A lone histidine, set on a strand in a site rich in arginine and lysine, marks the surface addressed here. It belongs to a thiamine phosphate synthase/TenI domain-containing protein from Acidobacteriota, and the sequence shown may be one domain of that protein.

Target sequence: MSLLLCYITDRSQFLGDESARRRRLLEKIAEAARCGVDFIQLREKDLTTRELELLACEAIRAVRENSPSTTGLLINSRTDVALAVGADGVHLRSNDISPSDVRNIFGQHPNQHDSGATDRFTIGVSCHTLPEVRRAVDHADFVVYGPVFQKKTVSGRHAVGLEGLHQASQEKVPVLALGNITLENASACLQAGAAGIAGIRLFQENEVREVVNALRSLPPLNVVD

The binder was a helical miniprotein of 91 residues.

Starting sequence: MSKREELKKLIMKEAEKQLKKFLESPEELEKLEKIVDQMFDAVEEGTEEGEKKWKDKKLDLTKLINDFLGFDDDENDEAKDKIMKFVDKIR

Structure prediction before any mutation:
Amino acid sequence: MSLLLCYITDRSQFLGDESARRRRLLEKIAEAARCGVDFIQLREKDLTTRELELLACEAIRAVRENSPSTTGLLINSRTDVALAVGADGVHLRSNDISPSDVRNIFGQHPNQHDSGATDRFTIGVSCHTLPEVRRAVDHADFVVYGPVFQKKTVSGRHAVGLEGLHQASQEKVPVLALGNITLENASACLQAGAAGIAGIRLFQENEVREVVNALRSLPPLNVVD
Amino acid sequence: MSKREELKKLIMKEAEKQLKKFLESPEELEKLEKIVDQMFDAVEEGTEEGEKKWKDKKLDLTKLINDFLGFDDDENDEAKDKIMKFVDKIR
């Protein structure tokens, strides 16, 4: 089973003015798609609805031109925008529309879709606790769980750590590790049982081909024994 | 105290409150304060050029806050949102 990879965007990390940041973002999206990243989550929270719609259309085009059948583009939070632009899915947080309500809009569970990959609507869900993962099992195609590592504790939250990641990875939904994942610590995430890796800087600050090759060469946790 | 000075004080107070555990030196908060001043200046220009500067500086501020928090995901949105709630009042 191939390691799942999710690139989460943040154009504020690129240098230059808004035009330069949008150009570099679209170039990175195209690069990630070319290199076989499984999901790209367009997460640009400062944009108005119209600005997000226009950027999402450009991002979808970049994905289709560079990975016509494998990479899915997901819109962060905005199910309405995802539907309007024909995105491959949505990524939801705890205060967004619920995964089950999104499923009701489409009338399908992910495992009941028999058509080609472009006909599926993918739902990713952000989770920070084991109960949140358990609630997502029946409605999400994958969860993004973290932060696994962190530089400092944010008020009221702390890193879930490798033990937390291991516990979450026992659930019957694919779990992608998030939170300061690097090439140096990614192996530990896989050994904890993660089905994949999500990140922002991991993809934006590096050549994506090198990242994908390094990550997909790592041994997964194999429970055959 | 002017309206600008009152709002800036609120922004810096909230930024210090949310970021205090992550600040290693006074210069880090001063970088944030400089961007906030530039955002006020951009709005006070009242031109299309000022509007472009506002957007650019808001992204610079977002990046700086994310760098302070040290997370590479949506985990820190609440702390950032609390700060940006006051920043958005500049405009």

At the start, the binder met the target mainly through helix 3, the following loop and the beginning of helix 4, with a smaller patch around the end of helix 1. Each candidate made one mutation in the running best and was compared with it. Every structure and every effect on binding described here came from computation, and none was measured.

## Candidate 1: Asp67Met

Asp67Met, in helix 3 of the binder, was predicted to be severely damaging. The aspartate had formed a salt bridge with target Arg201, and with methionine in its place the binder could not be positioned reliably. A neutral thioether cannot balance the charge of an arginine, which probably accounts for the loss. The starting design remained the running best.

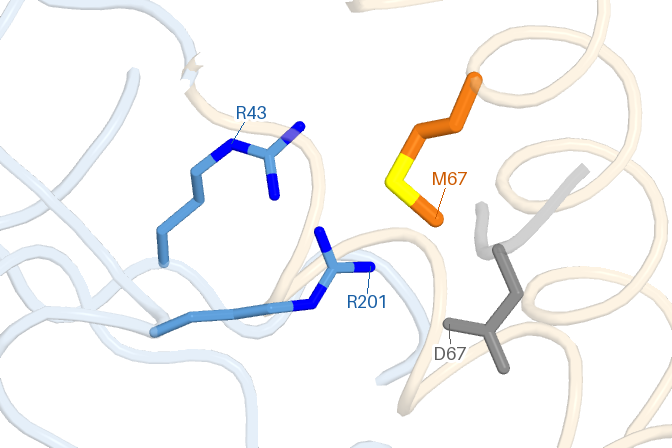
Asp67Met is laid onto the earlier design's pose, with the old side chain in gray, the new one in orange, and target Arg43 and Arg201 in blue. Here and below, any dashes link polar atoms that lie close in one sampled model; the description keeps to bonds found in a majority of the models.

## Candidate 2: Gly70Arg

With Gly70Arg, in the loop after helix 3, the design was less likely to bind, by the model. The glycine backbone had hydrogen-bonded to target Asn180, whereas the variant had no well-defined binding mode. Arginine may have restricted a turn that glycine makes easily, and it also brought positive charge toward an already basic surface.

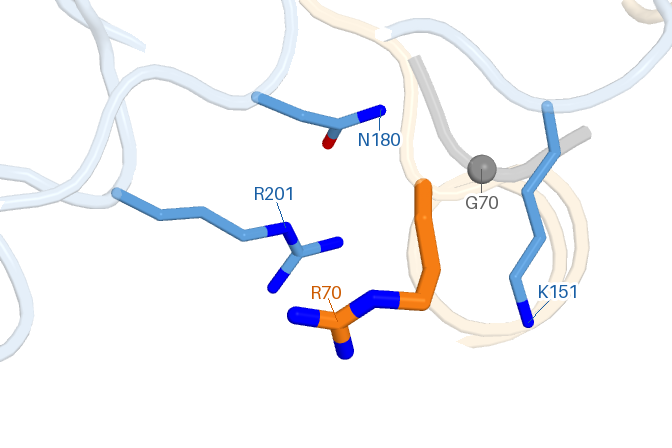
Gly70Arg is shown with target Lys151, Asn180 and Arg201.

## Candidate 3: Leu59Asp

The helix 3 mutation Leu59Asp made binding far less likely, by the model. Leucine had nestled against target Arg11, Ser12 and Arg21, and no trustworthy complex emerged without it. Arginines might seem to invite an acid, but their long stems also offer nonpolar surface, which a short, charged aspartate would presumably cover poorly.

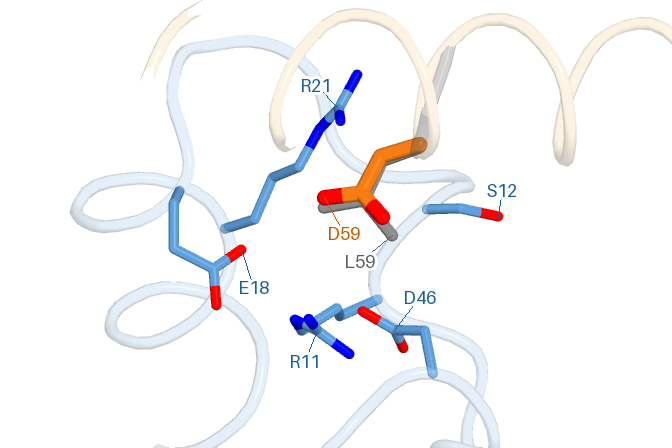
Leu59Asp is overlaid on the earlier pose among target Arg11, Ser12, Glu18, Arg21 and Asp46.

## Candidate 4: Phe71Asn

In the loop, Phe71Asn was predicted to be tolerated, with no real change in standing. The ring had rested on target Pro147, Gln150 and Val154, while asparagine only grazed target Ile200 and Arg201. Binder Gly70 also lost its hydrogen bond to target Asn180, and binder Asp81 its salt bridge to target Lys45. The contacts do not explain why these losses cost so little. With nothing gained, phenylalanine stayed.

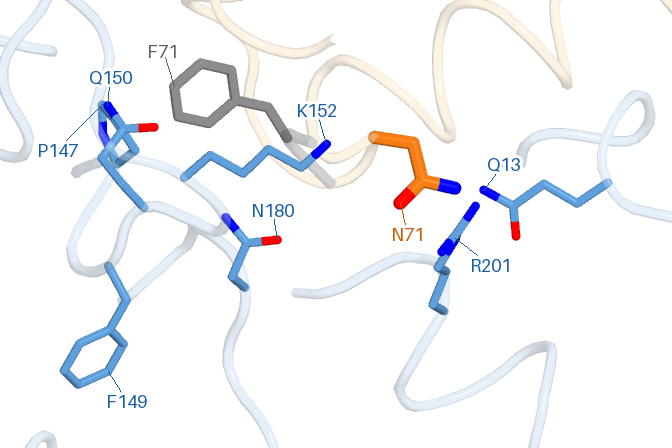
Phe71Asn appears with nearby target residues, including Pro147, Gln150, Asn180 and Arg201.

## Candidate 5: Asp60Val

The prediction for Asp60Val, in helix 3, was strongly damaging. A salt bridge had joined this aspartate to target Arg21, and the placement of the valine variant was uncertain. Losing the charge pair is the simplest interpretation, although a beta-branched side chain is also a poor fit for a helix.

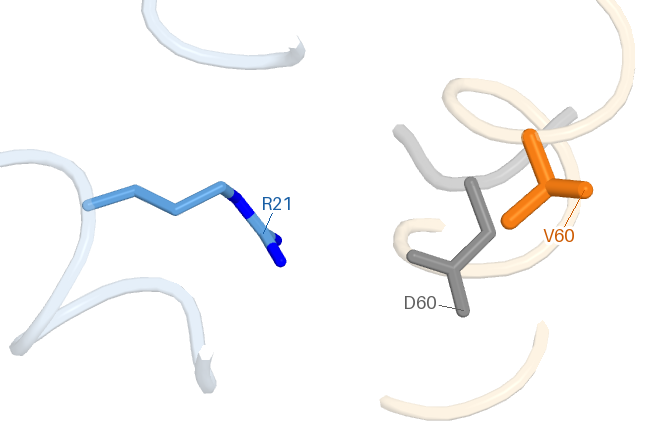
Asp60Val is drawn beside target Arg21.

## Candidate 6: Asp81Gln

Asp81Gln, in helix 4, left the design less likely to bind, by the model. Aspartate had paired with target Lys45, and the glutamine variant gave no dependable arrangement to inspect. An amide can still form hydrogen bonds, so the result suggests that the negative charge, or the shorter reach, was useful here.

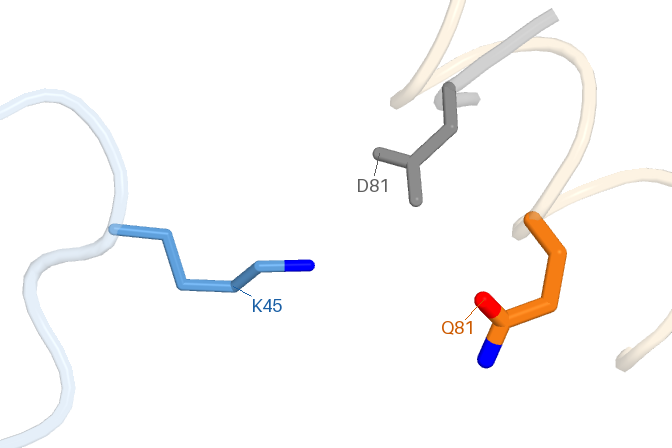
Asp81Gln is superimposed on the earlier pose next to target Lys45.

## Candidate 7: Phe22Tyr

Adding a hydroxyl in helix 1 through Phe22Tyr was predicted to be damaging. Phenylalanine had leaned on target Val154 while its backbone hydrogen-bonded to target Lys152. With tyrosine, the model could not settle on a complex. The longer ring system, with its polar tip, may have been hard to accommodate, but no contact confirms that.

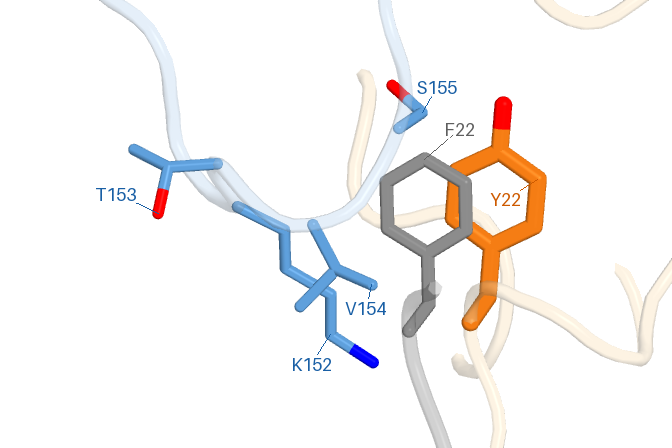
Phe22Tyr is shown alongside target Lys152, Thr153, Val154 and Ser155.

## Candidate 8: Asp60Glu

Asp60Glu lengthened an acid in helix 3 and, by the model, made binding less likely. Glutamate could in principle have kept the salt bridge to target Arg21, yet the variant was not docked with any certainty. It suffered less than the valine variant had, which suggests that this position depended on both the charge and the particular reach of aspartate.

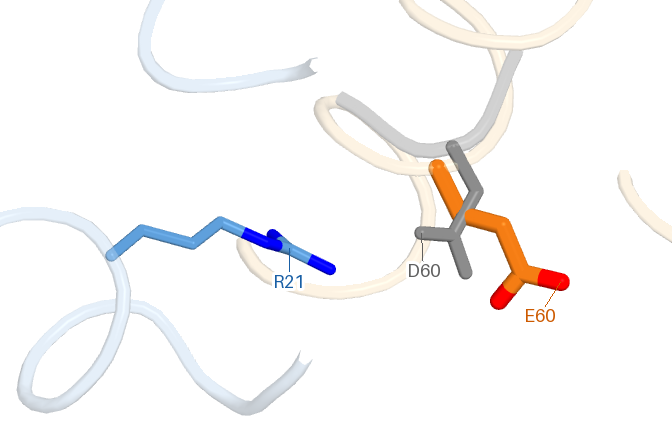
Asp60Glu is seen with target Arg21.

## Candidate 9: Leu69Val

Leu69Val, at the end of helix 3, was predicted to be tolerated but brought no advantage. Leucine had no consistent contact with the target, and valine merely brushed target Lys151. Elsewhere, binder Thr62 came to rest on target Ser12, while binder Lys55 lost its salt bridge to target Glu51. These changes may have offset each other, and the mutation was not kept.

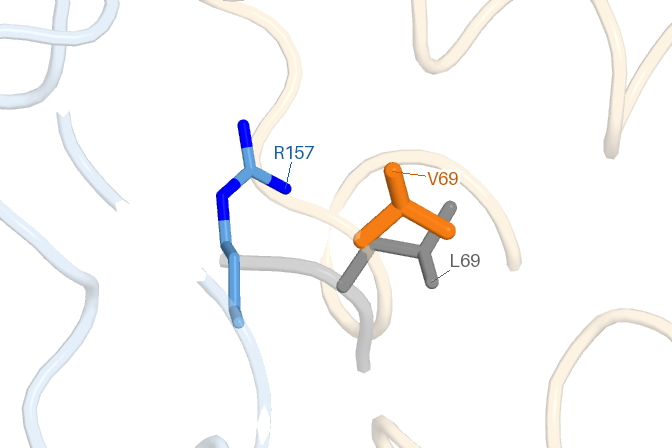
Leu69Val is pictured with target Arg157.

## Candidate 10: Asp72Tyr

The loop mutation Asp72Tyr was predicted to be damaging. Aspartate had lain against target Ile200 and Arg201, and the tyrosine variant had no credible placement. A bulky, neutral ring plausibly suited the space beside that arginine less well than a small acid did. The starting design was still the running best.

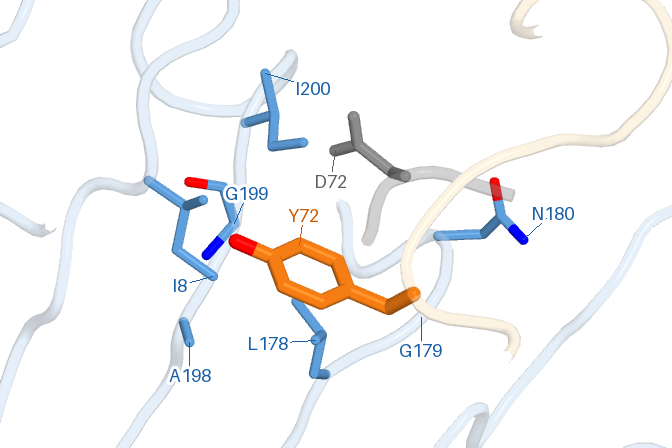
Asp72Tyr is laid onto the earlier pose near target Leu178, Gly179, Asn180 and Ile200.

## Candidate 11: Asp72Glu

At the same position, Asp72Glu was predicted to be advantageous. Where aspartate had simply rested against target Ile200 and Arg201, glutamate hydrogen-bonded to the backbone of target Asn180 and Arg201. The extra methylene apparently carried the carboxylate within reach of the main chain.

Its neighbours adjusted too. Binder Asp73 gained packing and a hydrogen bond with target His128, the histidine of the site, and binder Glu75 met target Arg93, although binder Phe71 let go of target Gln150. This candidate became the running best.

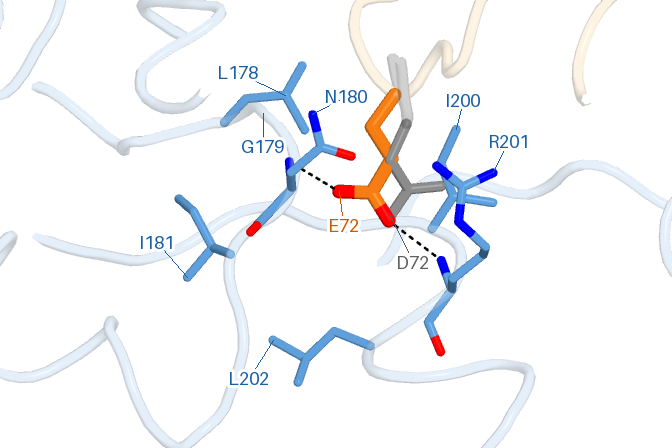
Asp72Glu is shown among target residues including Asn180, Ile181, Ile200 and Arg201.

## Candidate 12: Asn66Leu

By the model, Asn66Leu in helix 3 left the binder much less likely to bind. In the running best the asparagine only skimmed target Asp10 and Ser12, though it had hydrogen-bonded to that aspartate in the starting design. The leucine variant could not be placed reliably. Such light contacts do not explain so large an effect, but a nonpolar side chain may have been unwelcome in these polar surroundings.

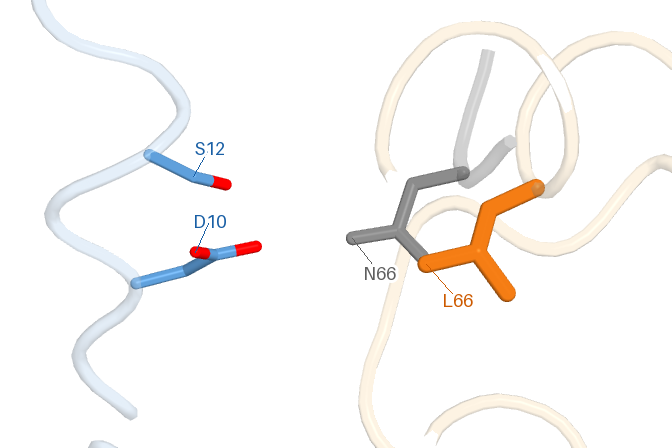
Asn66Leu appears next to target Asp10 and Ser12.

## Candidate 13: Lys80Phe

Lys80Phe, in helix 4, was predicted to be highly advantageous. The lysine had no stable partner in the running best, and in the starting design it had sat near the like charge of target Arg43. Phenylalanine lay against target Lys45, so the mutation probably both removed an unfavourable charge and added useful packing.

The binder also shifted on the target. Its Asp56 gained a salt bridge to target Arg21, and its Lys58 contacted target Asp46 and hydrogen-bonded to that residue's backbone. In exchange, binder Asp73 lost its hydrogen bond to target His128, and binder Glu75 parted from target Arg93 and Ser94. Some of the benefit may have come from this repositioning. Phe80 joined Glu72 in the running best.

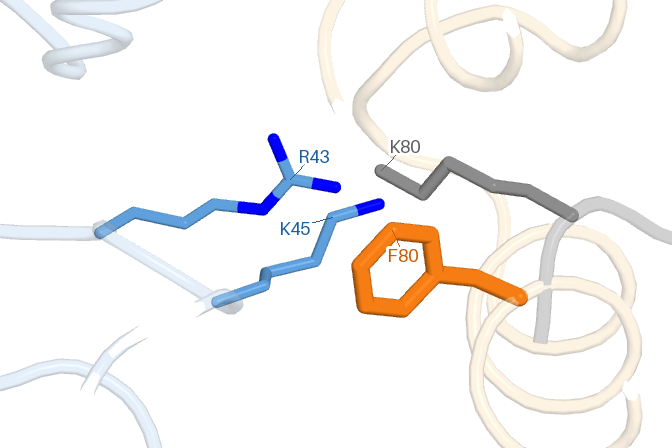
Lys80Phe is drawn with target Arg43 and Lys45.

## Candidate 14: Leu59Gln

Binding became less likely, by the model, with Leu59Gln in helix 3. Glutamine kept leucine's contacts with target Arg11, Ser12 and Arg21, lost the one with Glu18, and added hydrogen bonds to target Asp46 and the Ser12 backbone. Meanwhile binder Asp56 lost its salt bridge to target Arg21 and lay near the like charge of target Asp17. Taken with the aspartate variant, this points to a preference for nonpolar packing at position 59, where new hydrogen bonds may not have repaid the cost of taking a polar group out of water.

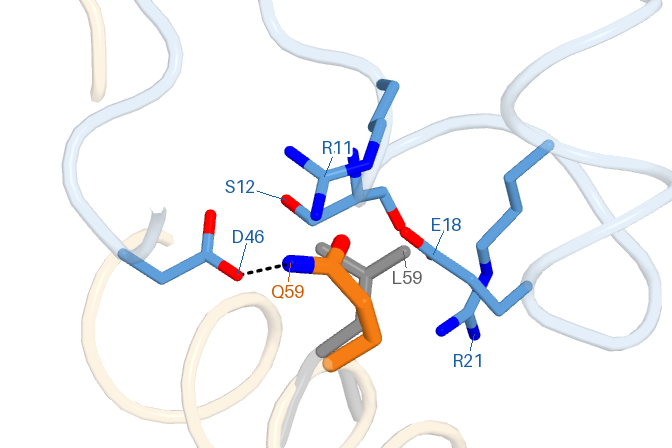
Leu59Gln is shown amid target Arg11, Ser12, Glu18, Arg21 and Asp46.

## Candidate 15: Phe68Ile

Phe68Ile, late in helix 3, made the design more likely to bind, by the model. Phenylalanine had made no lasting contact with the target, whereas the isoleucine backbone hydrogen-bonded to target Lys152. Binder Phe22 regained its own backbone bond to that lysine, binder Glu72 formed a salt bridge with target Arg201, and binder Asp73 settled against target Pro147. None of these contacts used the new side chain, so its effect was probably indirect, perhaps through the binder's internal packing. Ile68 was carried forward with Glu72 and Phe80.

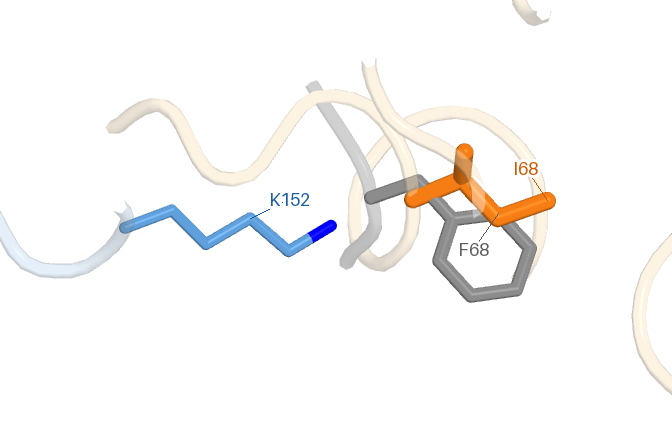
Phe68Ile is pictured beside target Lys152.

## Candidate 16: Phe22His

The helix 1 mutation Phe22His was predicted to be tolerated, coming out about level with the running best. Histidine preserved the packing against target Val154 but not the backbone hydrogen bond to target Lys152. Since tyrosine had fared poorly here in the starting design, ring size may have mattered more than polarity. Phenylalanine was retained.

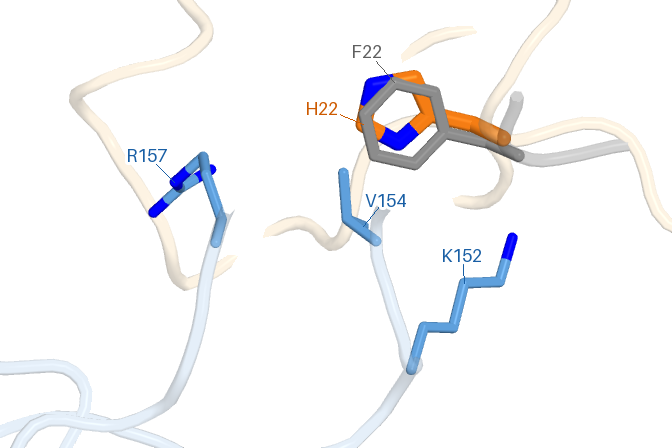
Phe22His is seen with target Lys152, Val154 and Arg157.

## Candidate 17: Asp56Lys

Reversing a charge in helix 3 with Asp56Lys left the design about as likely to bind, by the model. Aspartate had touched target Asp17, hydrogen-bonded to the backbone of target Glu18, and held target Arg21 through both a salt bridge and its own backbone. Lysine kept only the Asp17 contact and put a positive charge near the arginine.

New packing elsewhere may have compensated, with binder Thr62 against target Ser12 and binder Phe71 against target Pro147 and Arg157, although binder Asp73 left that proline. The running best did not change.

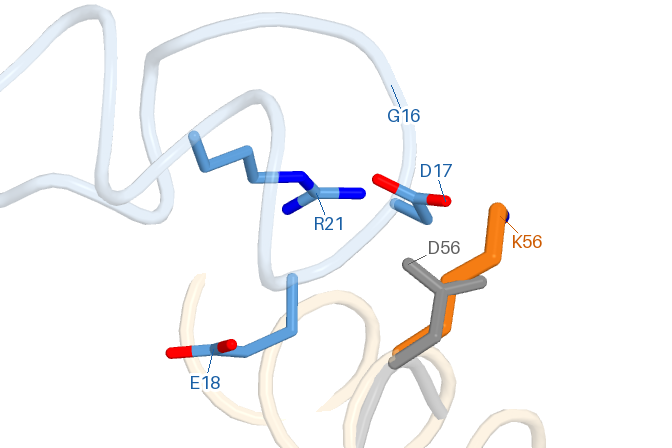
Asp56Lys is displayed with target Gly16, Asp17, Glu18 and Arg21.

## Candidate 18: Asp56Tyr

Asp56Tyr, at the same position, was predicted to be very damaging. The ring lay against target Gly16 and Asp17 and made none of the aspartate's polar contacts. Losses spread across the interface: binder Phe22 gave up its hydrogen bond to target Lys152, binder Lys55 its contact with target Glu18, and binder Glu72 its bond to the backbone of target Arg201. Because lysine had been tolerated, the missing negative charge cannot be the whole explanation. More likely, the rigid ring disturbed the seating of the binder in a way that a flexible chain did not. Aspartate stayed.

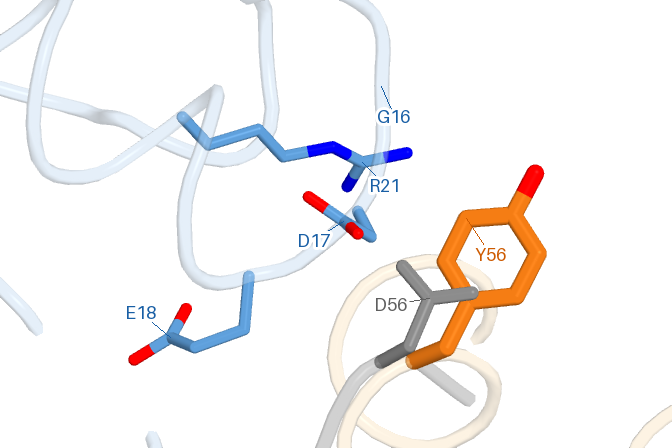
Asp56Tyr is shown near target Gly16, Asp17, Glu18 and Arg21.

## The best design and what the target wants

The best design overall combined Asp72Glu, Lys80Phe and Phe68Ile, and by the model it was far more likely to bind than the starting design.

Final sequence: MSKREELKKLIMKEAEKQLKKFLESPEELEKLEKIVDQMFDAVEEGTEEGEKKWKDKKLDLTKLINDILGFEDDENDEAFDKIMKFVDKIR

Its interface was predicted with confidence. Helix 3 ran from the target's Arg21 region to Arg201, with binder Asn66 now hydrogen-bonded to target Lys45. In the loop, binder Asp73 and Glu75 formed salt bridges with target Arg157, and binder Asp74 hydrogen-bonded to target Ser126 and His128. From helix 4, Asp77 paired with target Arg43, Lys45 and Arg93, and binder Asp81 with target Arg93.

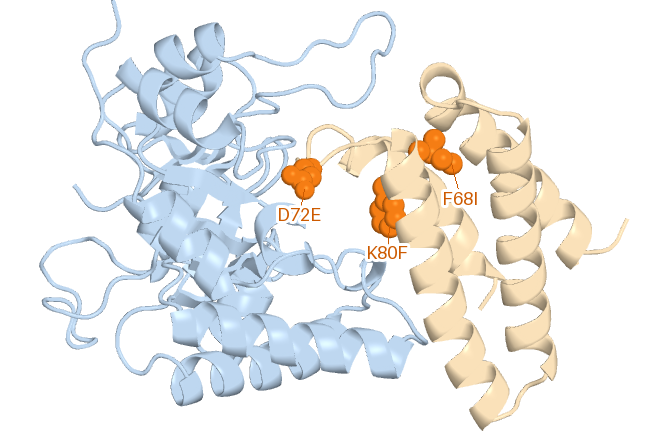
The whole final complex is shown with the target in pale blue, the binder in pale orange, and the side chains that differ from the start as orange spheres.

For this basic site, the predictions favor a binder with carefully placed acids: aspartate at 60 for target Arg21, at 67 for target Arg201 and at 81 near target Lys45 and Arg93, and the longer glutamate at 72 to reach the backbone of target Asn180 and Arg201. The binder's acids at 73 to 75 and 77 fit the same pattern, though no mutation tested them.

Among those charges, the predictions favor nonpolar side chains that lie against the target's arginines and lysines, with leucine at binder position 59 and phenylalanine in place of lysine at 80. They also prefer asparagine at 66, isoleucine at 68 and glycine at 70. There was latitude for histidine at 22, lysine at 56, valine at 69 and asparagine at 71, each tried alone. They argue against tyrosine at 22, 56 or 72, a polar or acidic residue at 59, leucine at 66, arginine at 70, a longer acid at 60, and removing the charge at 60, 67 or 81.